The surface this nanobody covers is mostly helical, edged by strand and loop, and it mixes hydrophobic side chains with acidic and basic ones. It belongs to a DUF2203 domain-containing protein from Actinomycetota.

Target sequence: MGRIFTVEEARALMPALLERADEFVSLRGDLAELVRDLREHGVSESGGLPEAKAFEARLDEILGWFEAHGIEIKGVAPLLVDFPSVLDGVSVRLCWLEGDRDLAWYHREDLGFAGRRPLRRA

Starting nanobody: QVQLVESGGGLVQAGGSLRLSCAASGSIRFANAMGWYRQAPGKQRELVAAIFIGDLIIYADSVKGRFTLSRDNAKNTVYLQMNSLKPEDTAVYYCNVLDRGDYWGQGTQVTVSS

Folding the sequences together gives this model.
């Protein structure tokens, strides 16, 4: 059984999450440009396969931070993560999508992202 | 820990097709960064195709247009569809995690006869 967060615990992690998400998005863009250039032109000003593997390794390290804290990774392009939680006795996911300014959404575990609803103000 | 299991190799005539599978266990991080390599007798292991985070894919020039890499994240599996096979494609094919370490399995033999 994985970690269960209160809303307060999940919100306490948001500054660290946002910092890592910013780095993730930047590195993902660098990797996308490098890989596209290698595929289309055989060369890139940013390097070759070793550099692509290095970018990938750094991206993987960032994803490891989410896993180490019990945060579920649901997507990486765009970045989508869930904090397992319980609200009013119901198993939910407090969800953050790339571009969100804070942790403002949840969905029932059994509904996925399609069931996304706003969290009420504390 | 990541475990990699290659399958799908075999003997096929030139012009034929094979589909290789690479199943990974362990964290999803290792499954997001996988590649296929091949090694013919007396030669160094070479990259055939690689898939990166976000499903960004590259191919070796020698296989472009003939091989297609795809991923099933639910099964933590990467597939290499090999069409229009040539005798030069004969090799042991290995999958590997691209971002860290040397996680090499036994590989799967592909033999293309003329």
């Amino acid at each position: 059984m994985g970690r269960i967060f209160t809303v307060e615990e999940a919100r306490a992690l948001m500054p660290a999450l946002l910092e890592r998400a910013d780095e993730f998005v930047s590195l993902r863009g660098d990797l996308a440009e490098l890989v596209r250039d290698l595929r289309e032109h055989g060369v890139s000003e940013s390097g070759g396969l070793p550099e692509a593997k290095a970018f990938e390794a750094r991206l993987d390290e960032i994803l490891g931070w989410f896993e180490a804290h019990g945060i579920e990774i649901k997507g990486v392009a765009p970045l989508l993560v869930d904090f397992p939680s319980v609200l009013d006795g119901v198993s939910v996911r407090l969800c953050w999508l790339e571009g969100d300014r804070d942790l403002a959404w949840y969905h029932r575990e059994d509904l996925g992202f399609a069931g996304r609803r706003p969290l009420r103000r504390a | 820990q990541v475990q990699l299991v290659e399958s799908g190799g075999g003997l096929v005539q030139a012009g034929g097709s094979l589909r290789l599978s690479c199943a990974a266990s362990g964290s999803i991080r290792f499954a997001n960064a996988m590649g296929w390599y091949r090694q013919a007798p007396g030669k160094q292991r070479e990259l055939v195709a690689a898939i990166f985070i976000g499903d960004l894919i590259i191919y070796a020039d020698s296989v472009k247009g003939r091989f297609t890499l795809s991923r099933d994240n639910a099964k933590n599996t990467v597939y290499l569809q090999m069409n229009s096979l040539k005798p030069e494609d004969t090799a042991v094919y290995y999958c590997n995690v691209l971002d860290r370490g040397d996680y090499w399995g036994q590989g799967t033999q592909v033999t293309v006869s003329s």

All structures and outcomes here come from computation, not experiment. Each design is compared with its parent, the best design so far, and changes are always made in the binder.

## Design 1: F30I and D99N

In CDR1, F30 has no lasting contact with the target. In CDR3, D99 lies against target E56 and A57, close to the like charge of target D60. What do F30I and D99N do together?

Result: Predicted affinity increases, and both changes are kept. I30 only grazes target K74 and G75, while N99 retains the packing and hydrogen-bonds to the backbone of target K53. Relief of charge repulsion is a plausible reason, though neither change is tested alone here.

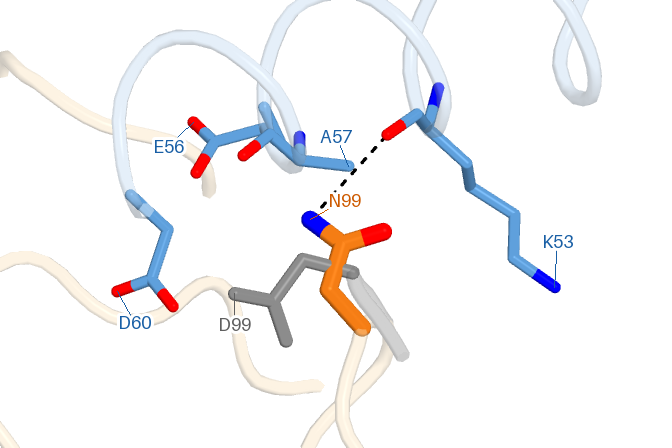
D99N beside target K53, E56, A57 and D60, with the old side chain gray, the new one orange and target residues blue. The close-ups each come from a single predicted structure, whose polar contacts are dashed; the text goes by what most predictions agree on, which may be fewer bonds.

## Design 2: N32S and Y59D

N32 in CDR1 hydrogen-bonds to target D60, and Y59 in CDR2 just brushes target R39. How does a design with N32S and Y59D fare?

Result: It is a better predicted binder and becomes the parent. S32 gives up the hydrogen bond and hardly meets target E56, but D59 forms a salt bridge with target R39. The new charge pair may outweigh the lost bond.

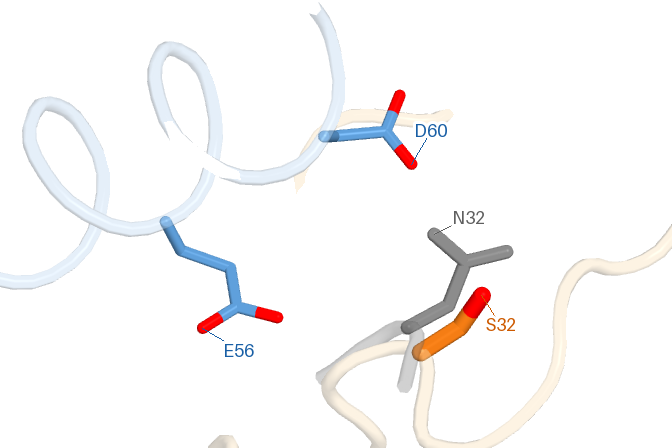
N32S with target E56 and D60.

## Design 3: F52W and I57A

F52 in CDR2 sits among target L31, V35, A52 and E56, while binder I57 rests on target R39. What follows when F52W enlarges one side chain and I57A trims the other?

Result: The pair is predicted to weaken binding greatly and is dropped. W52 keeps the old contacts and adds target L49, whereas A57 scarcely reaches target V35 and R39. The larger ring may fit awkwardly, or the lost isoleucine packing may be costly.

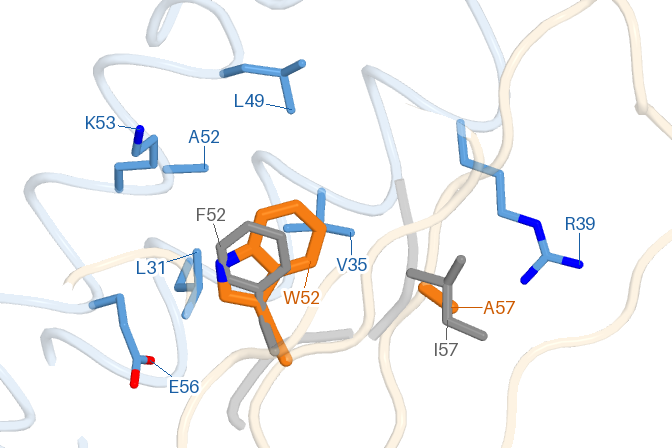
F52W and I57A among target L31, V35, R39, L49, A52 and E56.

## Design 4: S32T and F52G

S32 lightly touches target E56, which the F52 ring covers along with target L31, V35 and A52. Does it matter if S32T adds a methyl group and F52G removes the ring?

Result: Predicted affinity decreases, so the parent stays. T32 has no stable contact, and G52 only skims target E56. Glycine cannot cover the hydrophobic patch, which is the likelier cause, although S32T may contribute.

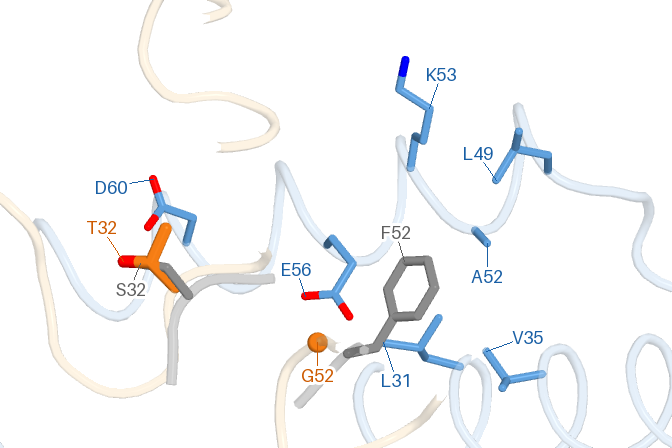
F52G and S32T near target L31, V35, A52, E56 and D60.

## Design 5: I53N and N99Q

I53 in CDR2 contacts target F24 and V76. N99 meets target K53 and A57 and hydrogen-bonds to the K53 backbone. What comes of the polar change I53N with the lengthening N99Q?

Result: This is a poorer predicted binder and is set aside. N53 lies against target R28 and L59, with a backbone hydrogen bond to target E56, while Q99 merely brushes target D60. Binder F52 also loses target L31 and V35, so disturbed hydrophobic packing may be part of the cost.

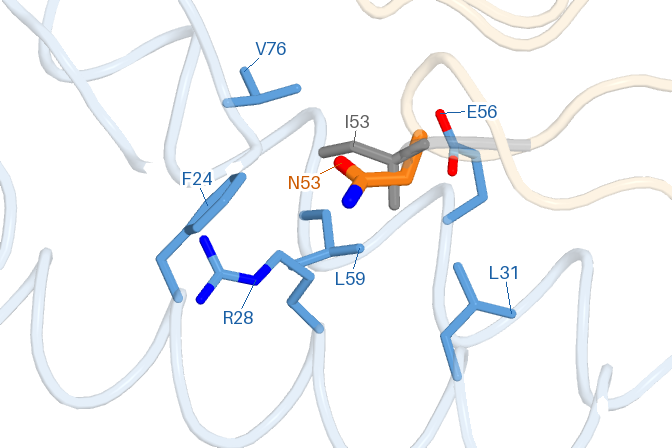
I53N with target F24, R28, E56, L59 and V76.

## Design 6: R29I and L56I

R29 in CDR1 forms salt bridges with target D60 and E67 and leans on target L63. L56 in CDR2 touches target A32 and V35. How does the interface respond to R29I and L56I?

Result: The changes are predicted to be severely damaging and are discarded. The binder cannot be placed reliably, so there are no new contacts to read. Losing the arginine's salt bridges seems a likelier cause than the conservative L56I.

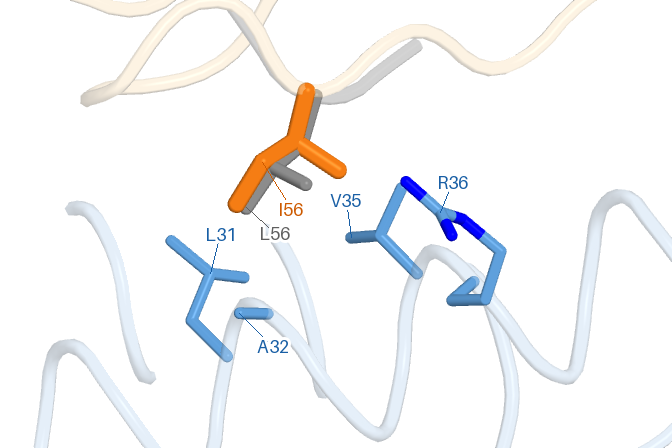
L56I beside target L31, A32, V35 and R36.

## Design 7: I53T and N99D

In the parent, I53 still meets target F24 and V76, and N99 meets target K53 and A57. What happens when I53T adds a hydroxyl group and N99D restores the starting acid?

Result: The pair is predicted to be tolerated, with no clear gain, and the parent stays. T53 touches target R28, L59 and V76 and hydrogen-bonds to target E56. D99 again sits near the negative charge of target D60, so a gain at one position could be hiding a loss at the other.

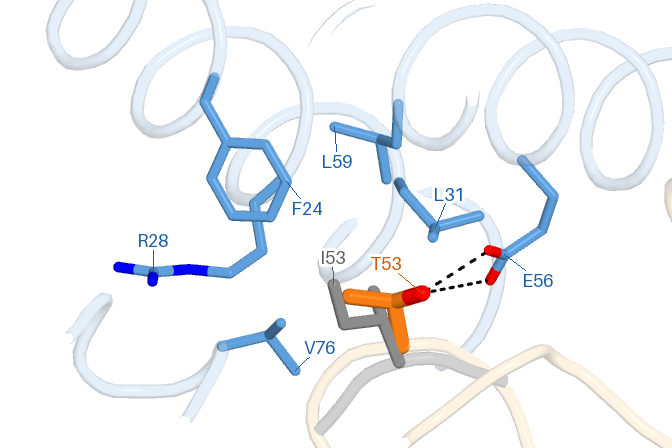
I53T among target F24, R28, E56, L59 and V76.

## Design 8: R29I and I53F

R29 pairs with target D60 and E67, and I53 rests against target F24 and V76. Where does combining R29I with the aromatic I53F lead?

Result: Predicted affinity falls sharply, and neither change is kept. Again no trustworthy binding arrangement emerges. Both designs with R29I share this fate, which points to the arginine without isolating it.

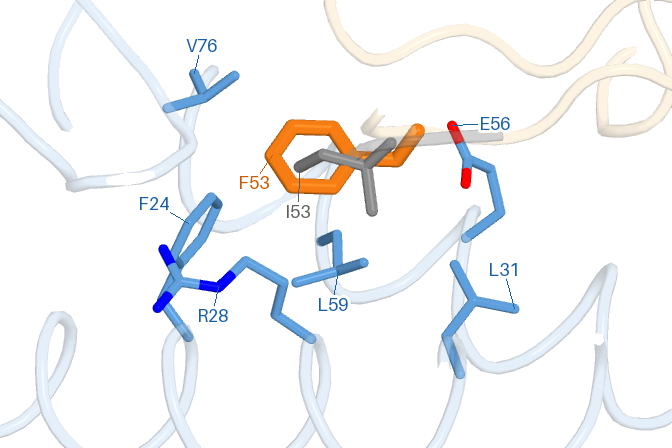
I53F with target F24, R28, L31, L59 and V76.

## Design 9: A33P and D59Y

A33 in CDR1 touches target E56 and bonds to it through the backbone, while D59 pairs with target R39. What is the effect of A33P together with the reversion D59Y?

Result: Predicted binding is about the same, and the parent is retained. P33 still touches target E56 but lacks the hydrogen bond, and Y59 finds no steady partner. A new hydrogen bond from binder Y37 to target K53 may compensate, though the contacts do not fully explain the tolerance.

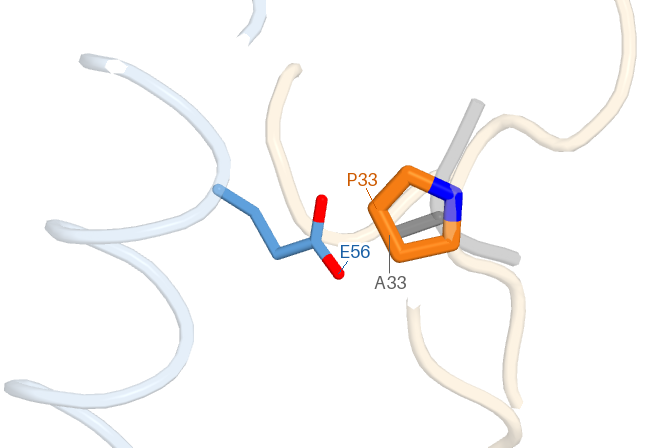
A33P next to target E56.

## Design 10: I57L and I58M

The CDR2 neighbours I57 and I58 lie on target R39 and V35, respectively. Do the hydrophobic swaps I57L and I58M shift the balance?

Result: Predicted affinity hardly moves, and the swaps are not adopted. L57 stays on target R39, and M58 spans target V35, L38 and L49. These positions seem to accept other sizeable hydrophobic side chains, and wider contact need not bring a gain.

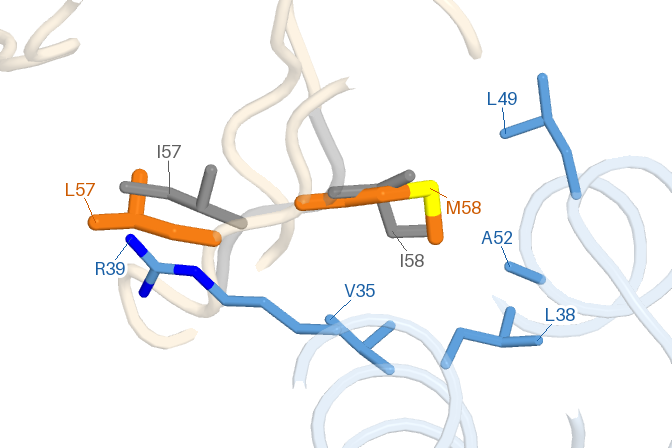
I57L and I58M near target V35, L38, R39 and L49.

## Design 11: S32E and I53F

S32 makes only glancing contact with target E56, and I53 sits by target F24 and V76. How do the added charge of S32E and the added bulk of I53F play out?

Result: The design is a far poorer predicted binder and is rejected. E32 lands near target D60, acid beside acid, while F53 contacts target F24, R28, L31, L59 and V76. Repulsion, crowding by the ring, or both could be responsible.

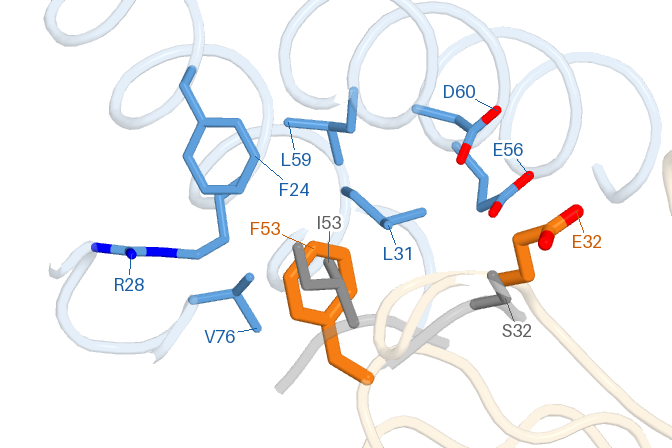
S32E and I53F with target F24, R28, L31, L59, D60 and V76.

## Design 12: L56E and D59E

Binder L56 touches target A32 and V35, and D59 has its salt bridge to target R39. What do two glutamates, L56E and D59E, make of this stretch of helix?

Result: They are predicted to strengthen binding, and this design becomes the parent. Binder E56 keeps the leucine's contacts and adds a salt bridge with target R36, while E59 maintains the one with target R39. Glutamate probably suits this basic stretch because its methylene groups can pack while its tip pairs with arginine.

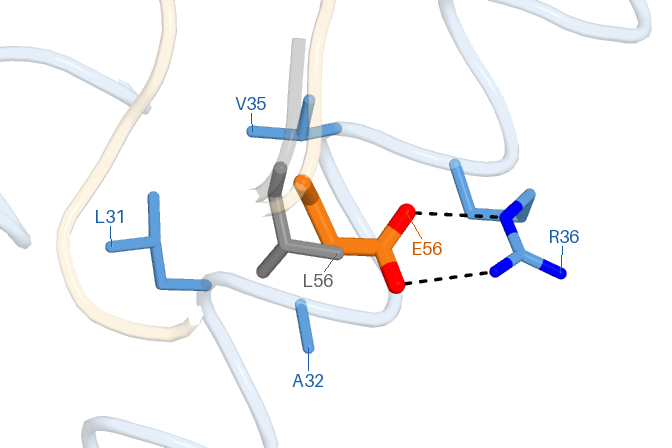
L56E beside target L31, A32, V35 and R36.

## Design 13: R29H and L98W

R29 still bridges target D60 and E67, and L98 in CDR3 leans on target K53. What if R29H and L98W put rings at both positions?

Result: The combination is predicted to be damaging and is not kept. H29 still touches target L63 but replaces the salt bridges with hydrogen bonds, and W98 remains on target K53. A mostly uncharged histidine is probably a weaker partner for these acids.

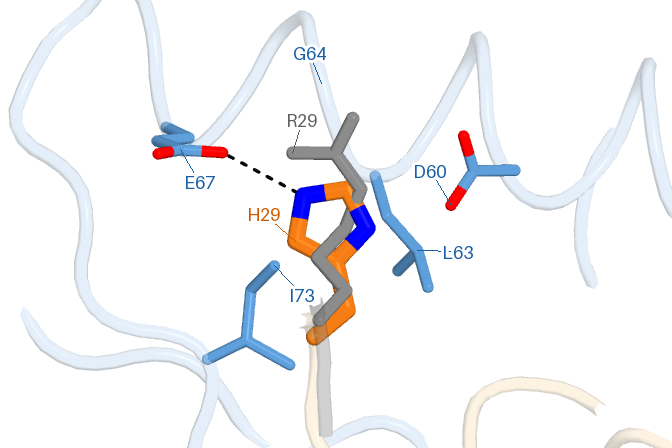
R29H with target D60, L63 and E67.

## Design 14: L98W and N99S

L98 contacts target K53, and in the current parent N99 lies against target E56 and A57. How does L98W fare when paired with N99S?

Result: Predicted affinity is essentially unchanged, so the parent stands. W98 moves onto target A57, S99 grazes target D60, and binder R100 gains a salt bridge with target E67. Tryptophan's acceptance here suggests that R29H drives the loss in design 13.

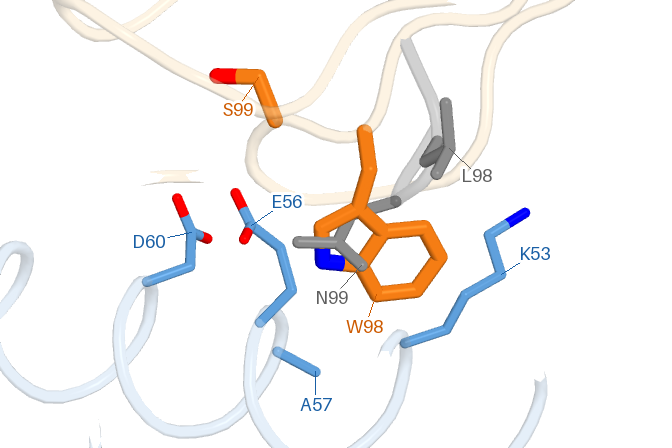
L98W and N99S near target K53, E56, A57 and D60.

## Design 15: I30T and I58V

I30 now rests on target I73, and I58 on target L38. What is the outcome of shrinking both with I30T and I58V?

Result: Binding is predicted to weaken, and the parent remains. T30 touches target I73 and V76, but V58 leaves target L38 and only just reaches target V35 and L49. Reduced hydrophobic packing may explain the drop, although CDR3 contacts also shift.

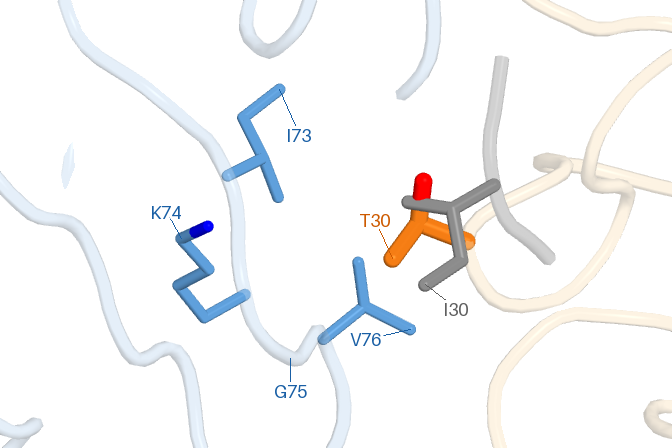
I30T beside target I73, K74, G75 and V76.

## Design 16: A31G and L98W

A31 in CDR1 lightly brushes target E56 and V76, while L98 lies on target K53. What does A31G do alongside L98W?

Result: The changes are predicted to be tolerated but offer no clear advantage and are not carried forward. G31 skims target V76, W98 stays on target K53, and binder R100 pairs with target D60. I30 and N99 each lose packing, so gains and losses may cancel.

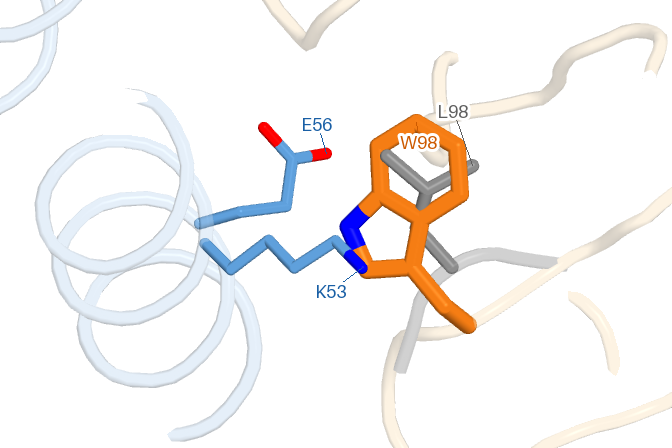
L98W with target K53 and E56.

## What this target wants

The best design overall is design 12, a far better predicted binder than the start, with a confidently modelled interface. It carries F30I, N32S, L56E, Y59E and D99N.

Final nanobody: QVQLVESGGGLVQAGGSLRLSCAASGSIRIASAMGWYRQAPGKQRELVAAIFIGDEIIEADSVKGRFTLSRDNAKNTVYLQMNSLKPEDTAVYYCNVLNRGDYWGQGTQVTVSS

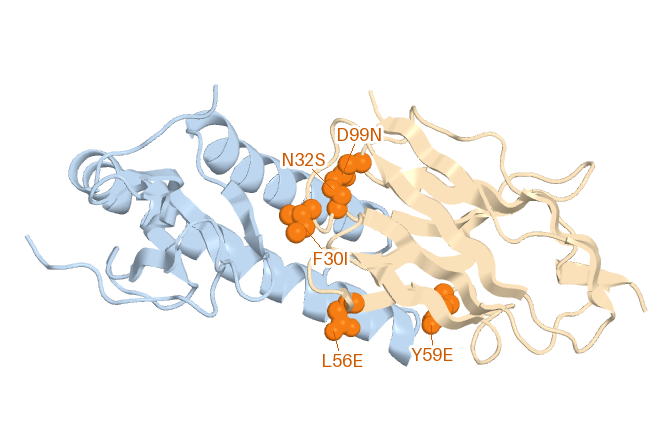
The final complex, with the target pale blue, the binder pale orange and side chains that differ from the start as orange spheres.

Because the changes come in pairs, lessons about single positions are inferences. The predictions favor a hydrophobic centre, with binder F52 on target L31, V35 and A52, and binder I53 by target V76. They also favor sizeable nonpolar side chains at binder positions 57 and 58. Around that centre they favor complementary charges: binder R29 against target D60 and E67, and acids at binder positions 56 and 59 against target R36 and R39, although the salt bridge from 59 can be lost at little net cost in one pairing.

Near target D60, the predictions lean toward a small neutral residue at binder position 32 and, less firmly, asparagine at 99, while positions 31, 33 and 98 allow some latitude. They argue against replacing R29, putting glycine or tryptophan at 52, putting phenylalanine or asparagine at 53, trimming 57 or 58, and placing an acid at 32.